User: What is the target?

Model: It is LAGE3 from the toad genus Bufo, a subunit of the tRNA-modifying EKC/KEOPS complex. The site is a beta strand and the helix beside it.

User: Here is the target sequence, possibly one domain of the protein: MMAAALQFQLHVPFPCSREAQIAHDSLSPDAEPRKGGVSKTLSVTDNVLHVQWRADEARILRVSVGSFLEHLSLVVQTMARFGPALPGPLTS

And here is the starting design, a 94-residue minibinder: QALKFRIIFEDEDEDEFDEYFEELREALNIRPSSNLVDKALDILDFILEAFPDASISIDLDPNAPILIFRVRDNNSGKTFIIRVSDGELVIYKE

Co-folded model of the target and the binder:
């Protein structure tokens, strides 16, 4: 019987490794990740943010993934407005 | 804009998969203006319902409108890729 544990991986490429690292640092769980049959691990390789979930149930996984994607969207929008570099003269 | 829907398989009979993916195409076409995150969640929901024991990975570029799901159904051992871009959905067997 296959185990009920679900695995889900997300790969998010950024324009450079500095942006991937900033996103990683912004999205990393604090010292106290939430309990409830789900775990999430973040890492960066080159310019790609990797996120891996393991969850006991699909509903728990979906909630955790949805929350992360909302947070990721906010981080990306923030980086697009303020950097990684400070806003300077725009050519467009 | 209607999401275009293509299924690309090797020369194999995949008729049962066609019905699953036709349902996905119709669900996404009902709300074609959803953003990339909403599309990703809708596709994730579909995959988890259709393949409750699956290993799923997504390549998501938040600055480009491309999602690539790589799905392995652990029950059947089959793998396939769902690529979603602006206005297009392509499914093919790995």
């Amino acid at each position: 019987m296959m185990a009920a544990a679900l695995q889900f991986q997300l790969h998010v490429p950024f324009p450079c490794s500095r942006e991937a690292q900033i996103a990683h640092d912004s999205l990393s769980p604090d010292a106290e990740p939430r309990k409830g049959g789900v775990s999430k691990t973040l890492s960066v390789t080159d310019n790609v943010l990797h996120v891996q979930w393991r969850a006991d149930e699909a509903r728990i996984l979906r909630v955790s993934v949805g929350s992360f994607l909302e947070h990721l969207s906010l981080v990306v929008q923030t980086m697009a407005r303020f950097g990684p570099a400070l806003p300077g003269p725009l050519t467009s | 804009q209607a999401l275009k829907f293509r299924i690309i398989f090797e020369d194999e009979d995949e008729d049962e998969f066609d019905e699953y993916f036709e349902e996905l195409r119709e669900a996404l076409n009902i709300r074609p203006s959803s953003n990339l995150v909403d599309k990703a969640l809708d596709i994730l929901d579909f995959i988890l319902e259709a393949f409750p024991d699956a290993s799923i990975s997504i390549d998501l570029d938040p600055n480009a409108p491309i999602l690539i799901f790589r799905v392995r159904d652990n029950n059947s051992g089959k793998t396939f890729i769902i690529r979603v871009s602006d206005g297009e959905l392509v499914i093919y067997k790995e």

How should I read the outcomes?

Model: All structures and effects on binding are model predictions, untested by any assay. Each design is compared with the baseline, the best design so far.

User: What happens with valine in place of the binder's Leu41, glutamate in place of Asp59 and glutamate in place of Leu60?

Model: The combination is computed to be unfavorable. Position 41 is in the binder's second helix, and the others are in its second strand. Neither this design nor the start docks reliably, so contacts cannot explain the result.

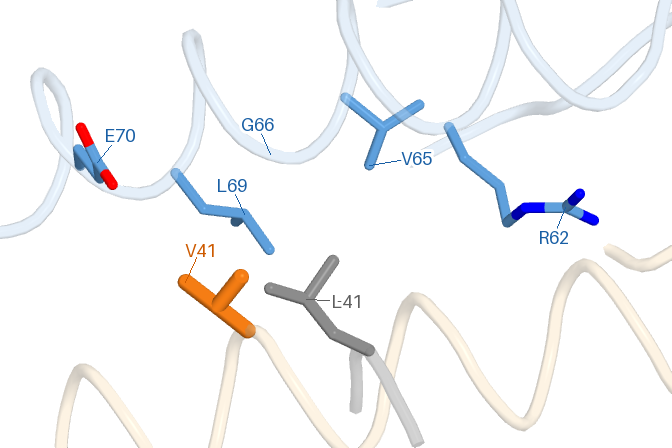
Valine in place of Leu41 near target Arg62, Gly66 and Leu69, with old side chains gray, new ones orange and target residues blue. Each close-up shows one of several predicted models, with close polar atoms joined by dashes; a bond that most other predictions lack is treated as absent in the text.

User: And alanine in place of Leu44, with phenylalanine in place of Ile56?

Model: This pair is predicted to be harmful. It alters the same helix and strand, and the binder's placement stays too uncertain to interpret. The start remains the baseline.

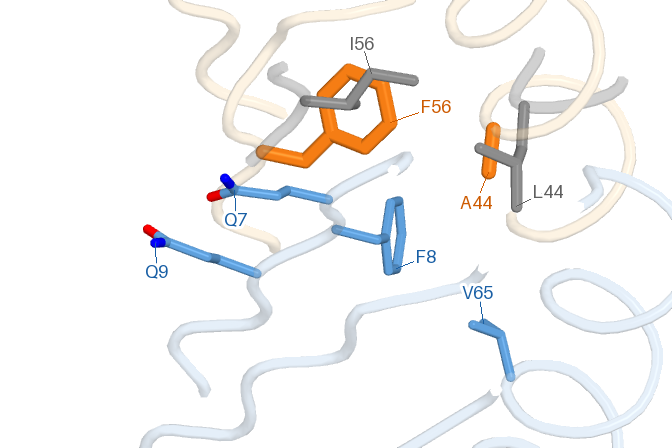
Alanine in place of Leu44 and phenylalanine in place of Ile56, near target Phe8 and Val65.

User: What about tyrosine in place of Asp61?

Model: It is predicted to strengthen binding greatly, and becomes the baseline. The binder now docks convincingly, its second strand pairing with the target's strand and its second helix lying against the target's helix. Binder Tyr61 rests on target Pro13. Aromatic rings stack well against proline, which probably offers an anchor that aspartate cannot.

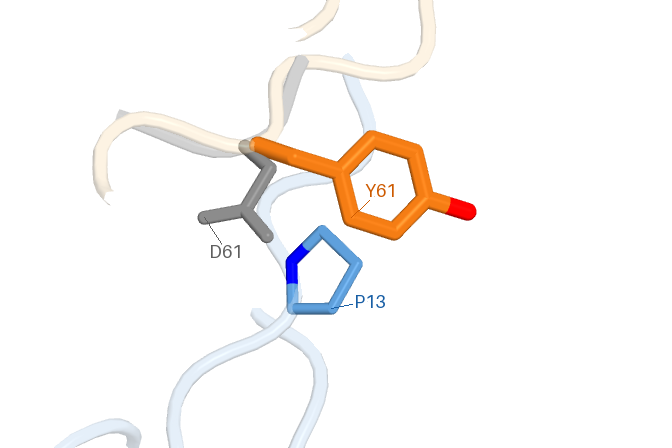
Tyrosine in place of Asp61, beside target Pro13.

User: How about methionine in place of Ile56 and lysine in place of Ile58?

Model: These are predicted to be severely damaging, and the docking becomes unreliable again. In the baseline, both isoleucines touch target Phe8, and Ile58 also reaches Leu10, while their backbones hydrogen-bond along the target strand. Burying a charged lysine there is a plausible cause, though methionine may contribute.

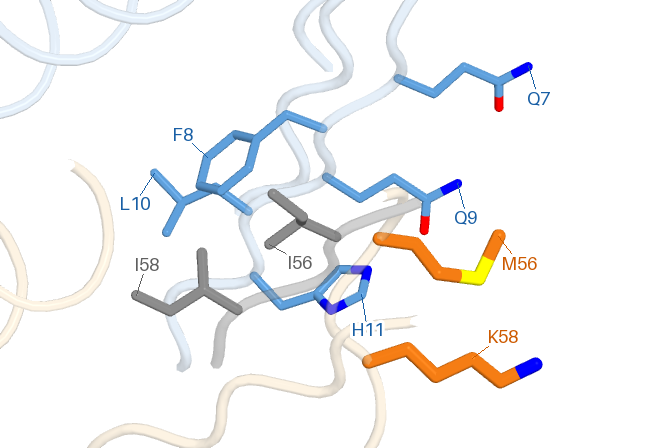
Methionine in place of Ile56 and lysine in place of Ile58, overlaid on the earlier pose near target Phe8 and Leu10.

User: What do tyrosine in place of Ala54 and alanine in place of Ser57 do?

Model: They are computed to be highly unfavorable. Both lie in the pairing strand. Tyr54 loses alanine's faint contact with target Leu6 and Gln7, while Ala57 still grazes target Gln9 but no longer His11. Binder Ile56 also loses its backbone bond to target Gln7. These small changes do not fully explain so large an effect.

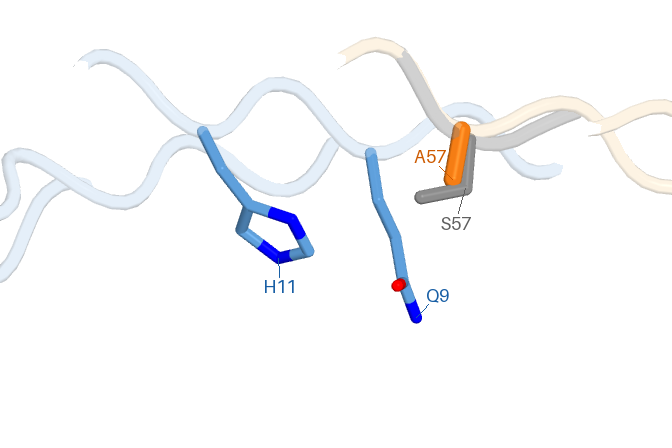
Alanine in place of Ser57, near target Gln9 and His11.

User: And leucine in place of Tyr61?

Model: That is predicted to weaken binding. Leucine still meets target Pro13, and binder Leu60 gains contact with target Val12. Hydrophobicity alone therefore seems insufficient: a flat ring probably fits the proline better.

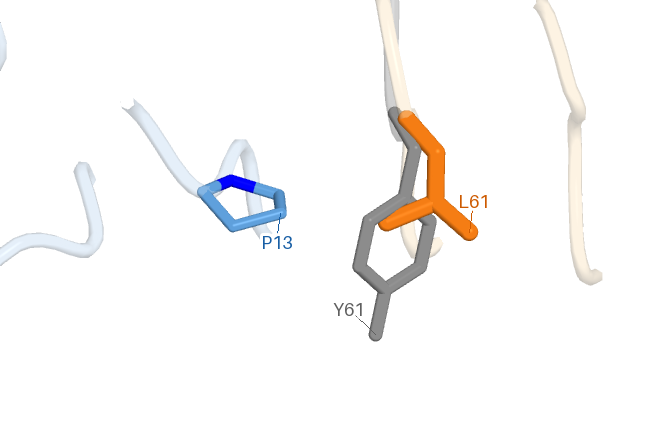
Leucine in place of Tyr61, beside target Pro13.

User: What about glycine in place of Ala40?

Model: The mutation is predicted to be harmful. Alanine, in the binder's second helix, brushes target Leu69, and glycine loses that touch. Glycine also tends to destabilize helices, which may matter more.

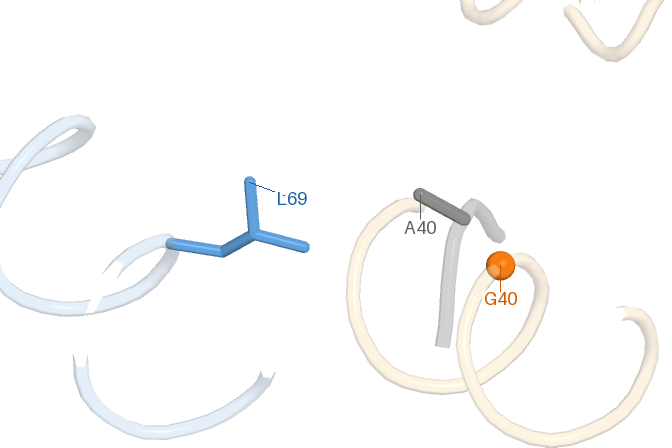
Glycine in place of Ala40, near target Leu69.

User: How does the design fare with valine in place of Pro52 and methionine in place of Leu60?

Model: It is computed to be unfavorable. Met60 keeps the backbone bond to target His11 but loses leucine's packing against Leu10. In the binder's loop, Val52 gives up proline's light contact with target Leu6. Poorer packing or a looser loop could be responsible.

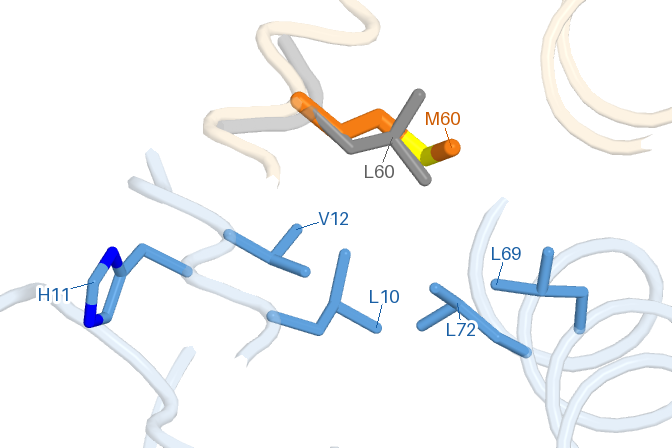
Methionine in place of Leu60, near target Leu10 and His11.

User: What about lysine in place of Val37, isoleucine in place of Leu41 and leucine in place of Ile56?

Model: The set is predicted to weaken binding sharply. Lys37 keeps valine's contact with target Leu69 and adds a salt bridge to Glu70. However, Ile41 gains target Val65 while losing Arg62 and Leu69, and Leu56 loses the backbone bond to target Gln7. The new charge pair apparently cannot offset the altered fit.

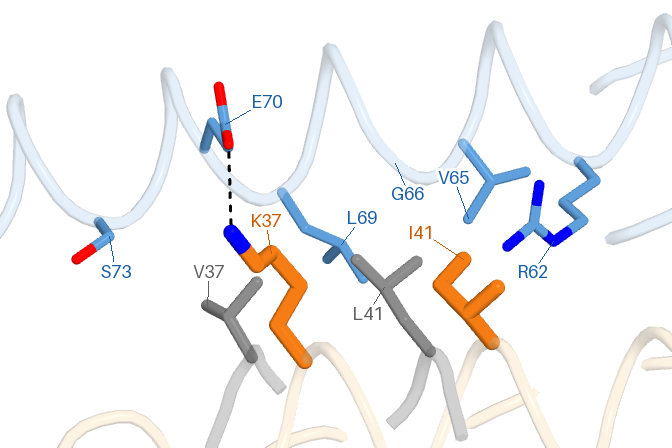
Lysine in place of Val37 and isoleucine in place of Leu41, near target Val65, Leu69 and Glu70.

User: And glutamine in place of Leu41, threonine in place of Asp45 and histidine in place of Asp59?

Model: Together they are predicted to be very damaging. Gln41 hydrogen-bonds to the backbone of target Gly66, but brings a polar group into a hydrophobic patch. Thr45 loses aspartate's salt bridge with target Arg62, and His59 trades a hydrogen bond to target His11 for simple contact. Binder Leu48 also leaves target Ala58. Weaker helix pairing is a likely explanation.

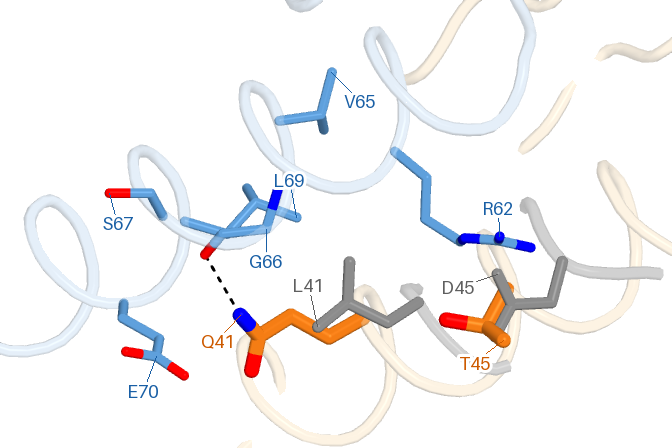
Glutamine in place of Leu41 and threonine in place of Asp45, near target Arg62, Gly66 and Leu69.

User: What happens with aspartate in place of Glu14, methionine in place of Pro62 and glutamate in place of Asn63?

Model: These loop mutations are predicted to be advantageous, and join Tyr61 in the baseline. Met62 keeps proline's contact with target Val76, though not Val12. Position 63 still just brushes target Pro15, and position 14 stays off the interface. Methionine may reach the target helix more easily, but the contacts leave the cause unclear.

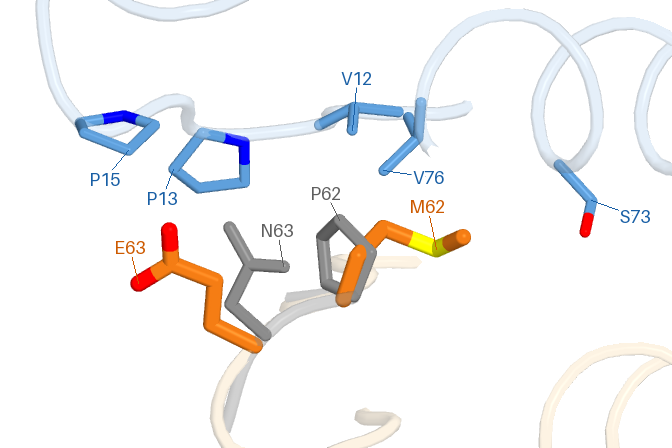
Methionine in place of Pro62 and glutamate in place of Asn63, near target Val12, Pro15 and Val76.

User: How about lysine in place of Asp59 and leucine in place of Glu63?

Model: This pair is predicted to be helpful, and both carry forward. Lys59 gives up the hydrogen bond to target His11 and lies against Pro13, while Leu63 sits more fully on target Pro15 than glutamate does. Either could help by covering a proline with hydrocarbon.

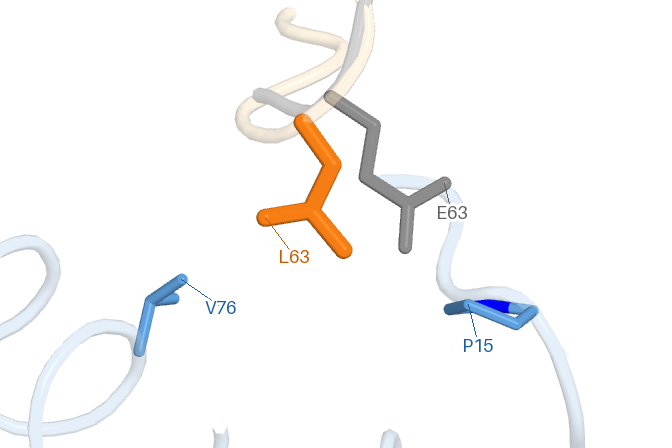
Leucine in place of Glu63, near target Pro15 and Val76.

User: And leucine in place of Ile58, with phenylalanine in place of Met62?

Model: The design is computed to be favorable and becomes the baseline. Leu58 retains isoleucine's contacts with target Phe8 and Leu10, and its backbone bonds. Phe62 adds target Val12 to methionine's contacts with Leu72, Ser73 and Val76, bridging strand and helix. Binder Ser57, Lys59 and Phe69 also settle against target Gln9, His11 and Phe8 respectively, suggesting a snugger fit overall.

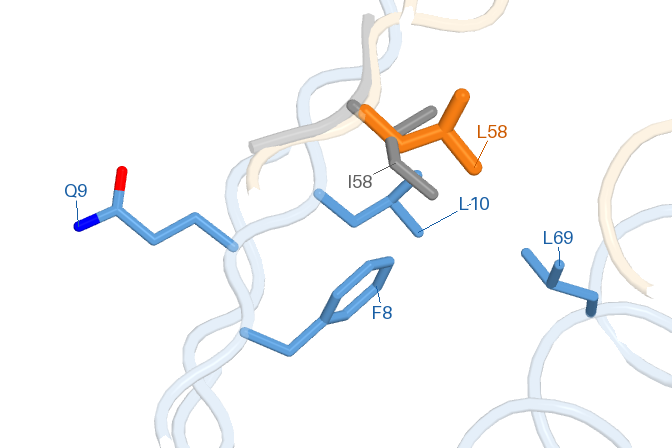
Leucine in place of Ile58, near target Phe8 and Leu10.

User: What about proline in place of Ser55, methionine in place of Phe62 and glutamine in place of Lys93?

Model: They are predicted to be very harmful. The binder slides along the target strand: Pro55 meets target Ala5, binder Ile56 leaves target Phe8 and Gln9, and Met62 moves to target Leu10 and His11. Position 93 stays off the interface. Proline lacks a backbone amide hydrogen and may disrupt the pairing, since methionine at 62 is compatible with the earlier pose.

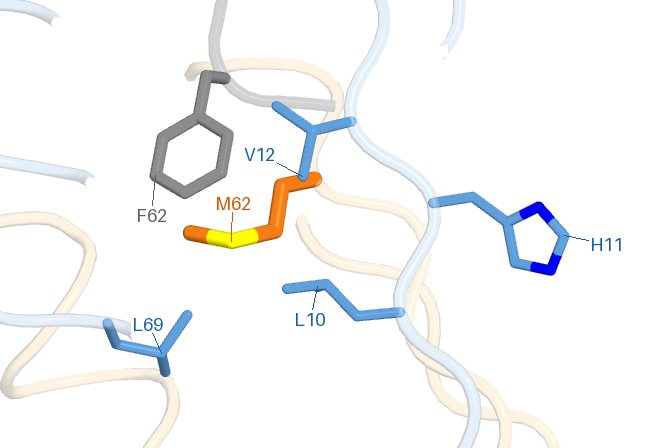
Methionine in place of Phe62 near target Leu10 and His11, with the old binder overlaid on the new pose.

User: And proline in place of Ser55 with isoleucine in place of Leu58?

Model: That is predicted to weaken binding. The strand slips again, with Pro55 against target Ala5. Binder Ile58 bonds to the backbone of target Gln7 and Gln9, where leucine pairs with Gln9 and His11, and it loses Leu10. Proline is the mutation shared by both shifted designs.

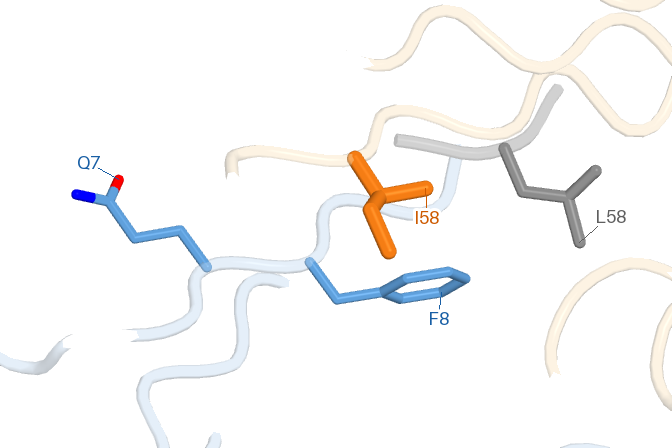
Isoleucine in place of Leu58 near target Gln7 and Phe8, with the old binder overlaid on the new pose.

User: What if leucine in place of Ile7 accompanies those same two mutations?

Model: This too is computed to be unfavorable. Position 7, in the binder's first strand, has no stable target contact with either side chain. The shift recurs, with binder Ile56 leaving target Phe8 for Ala5, Leu6 and Gln7.

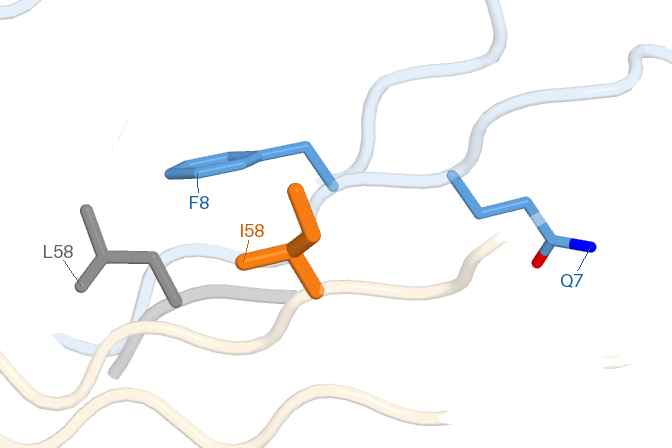
Isoleucine in place of Leu58 beside target Gln7 and Phe8, with the old binder superimposed on the new pose.

User: What about threonine in place of Ile43 and isoleucine in place of Leu58?

Model: The pair is predicted to be damaging. Ile58 keeps leucine's contacts without a shift, further implicating Pro55 in the slippage. However, binder Phe69 loses target Phe8. Position 43 does not engage the target, but threonine might unsettle the binder's helix, so either mutation could be responsible.

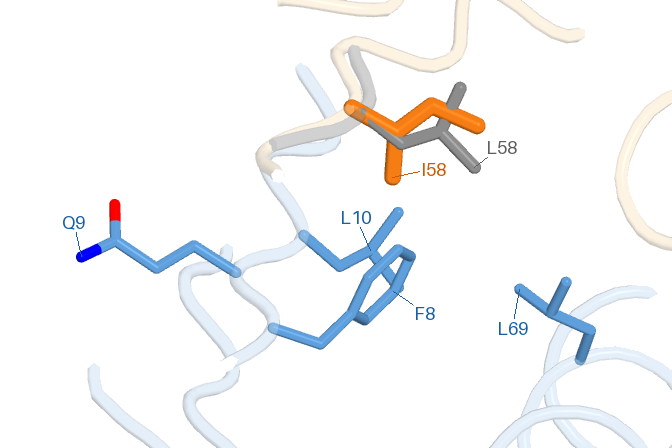
Isoleucine in place of Leu58, near target Phe8 and Leu10.

User: And glutamate in place of Leu63?

Model: It is predicted to be tolerated, with essentially no change, so the baseline stands. Glutamate still contacts target Pro15, despite nearing the like charge of target Glu19. This hints that Lys59 matters more than Leu63 in their shared gain.

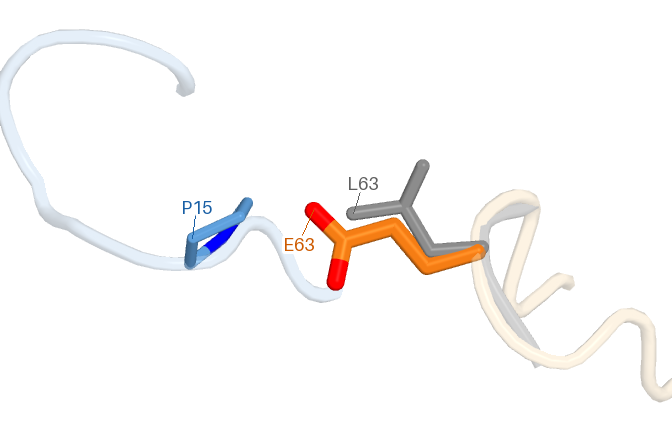
Glutamate in place of Leu63, beside target Pro15.

User: Which design is best overall?

Model: The one carrying Asp14, Leu58, Lys59, Tyr61, Phe62 and Leu63, which is predicted to bind far better than the start.

Its sequence is: QALKFRIIFEDEDDDEFDEYFEELREALNIRPSSNLVDKALDILDFILEAFPDASISLKLYFLAPILIFRVRDNNSGKTFIIRVSDGELVIYKE

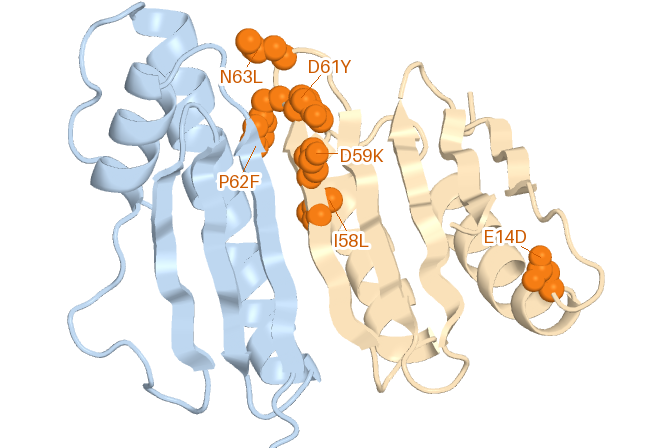
The final complex, with the target pale blue, the binder pale orange and side chains that differ from the start as orange spheres.

User: What does this target want from a binder?

Model: The predictions favor a strand whose backbone pairs with target Gln9 and His11, with hydrophobic side chains at binder positions 56, 58 and 60 covering target Phe8 and Leu10. The clearest preference is tyrosine at 61 against target Pro13, with Lys59 alongside. A large hydrophobic residue at 62 suits target Val12, Leu72 and Val76, while 63 accepts leucine or glutamate.

On the binder's helix, they favor hydrophobic residues at 37, 41, 44 and 48 along the target helix, and Asp45 opposite target Arg62. They disfavor glycine at 40 and, judging from combined mutations, proline at 55, a charge at 58, bulk at 54 and replacements for Leu41.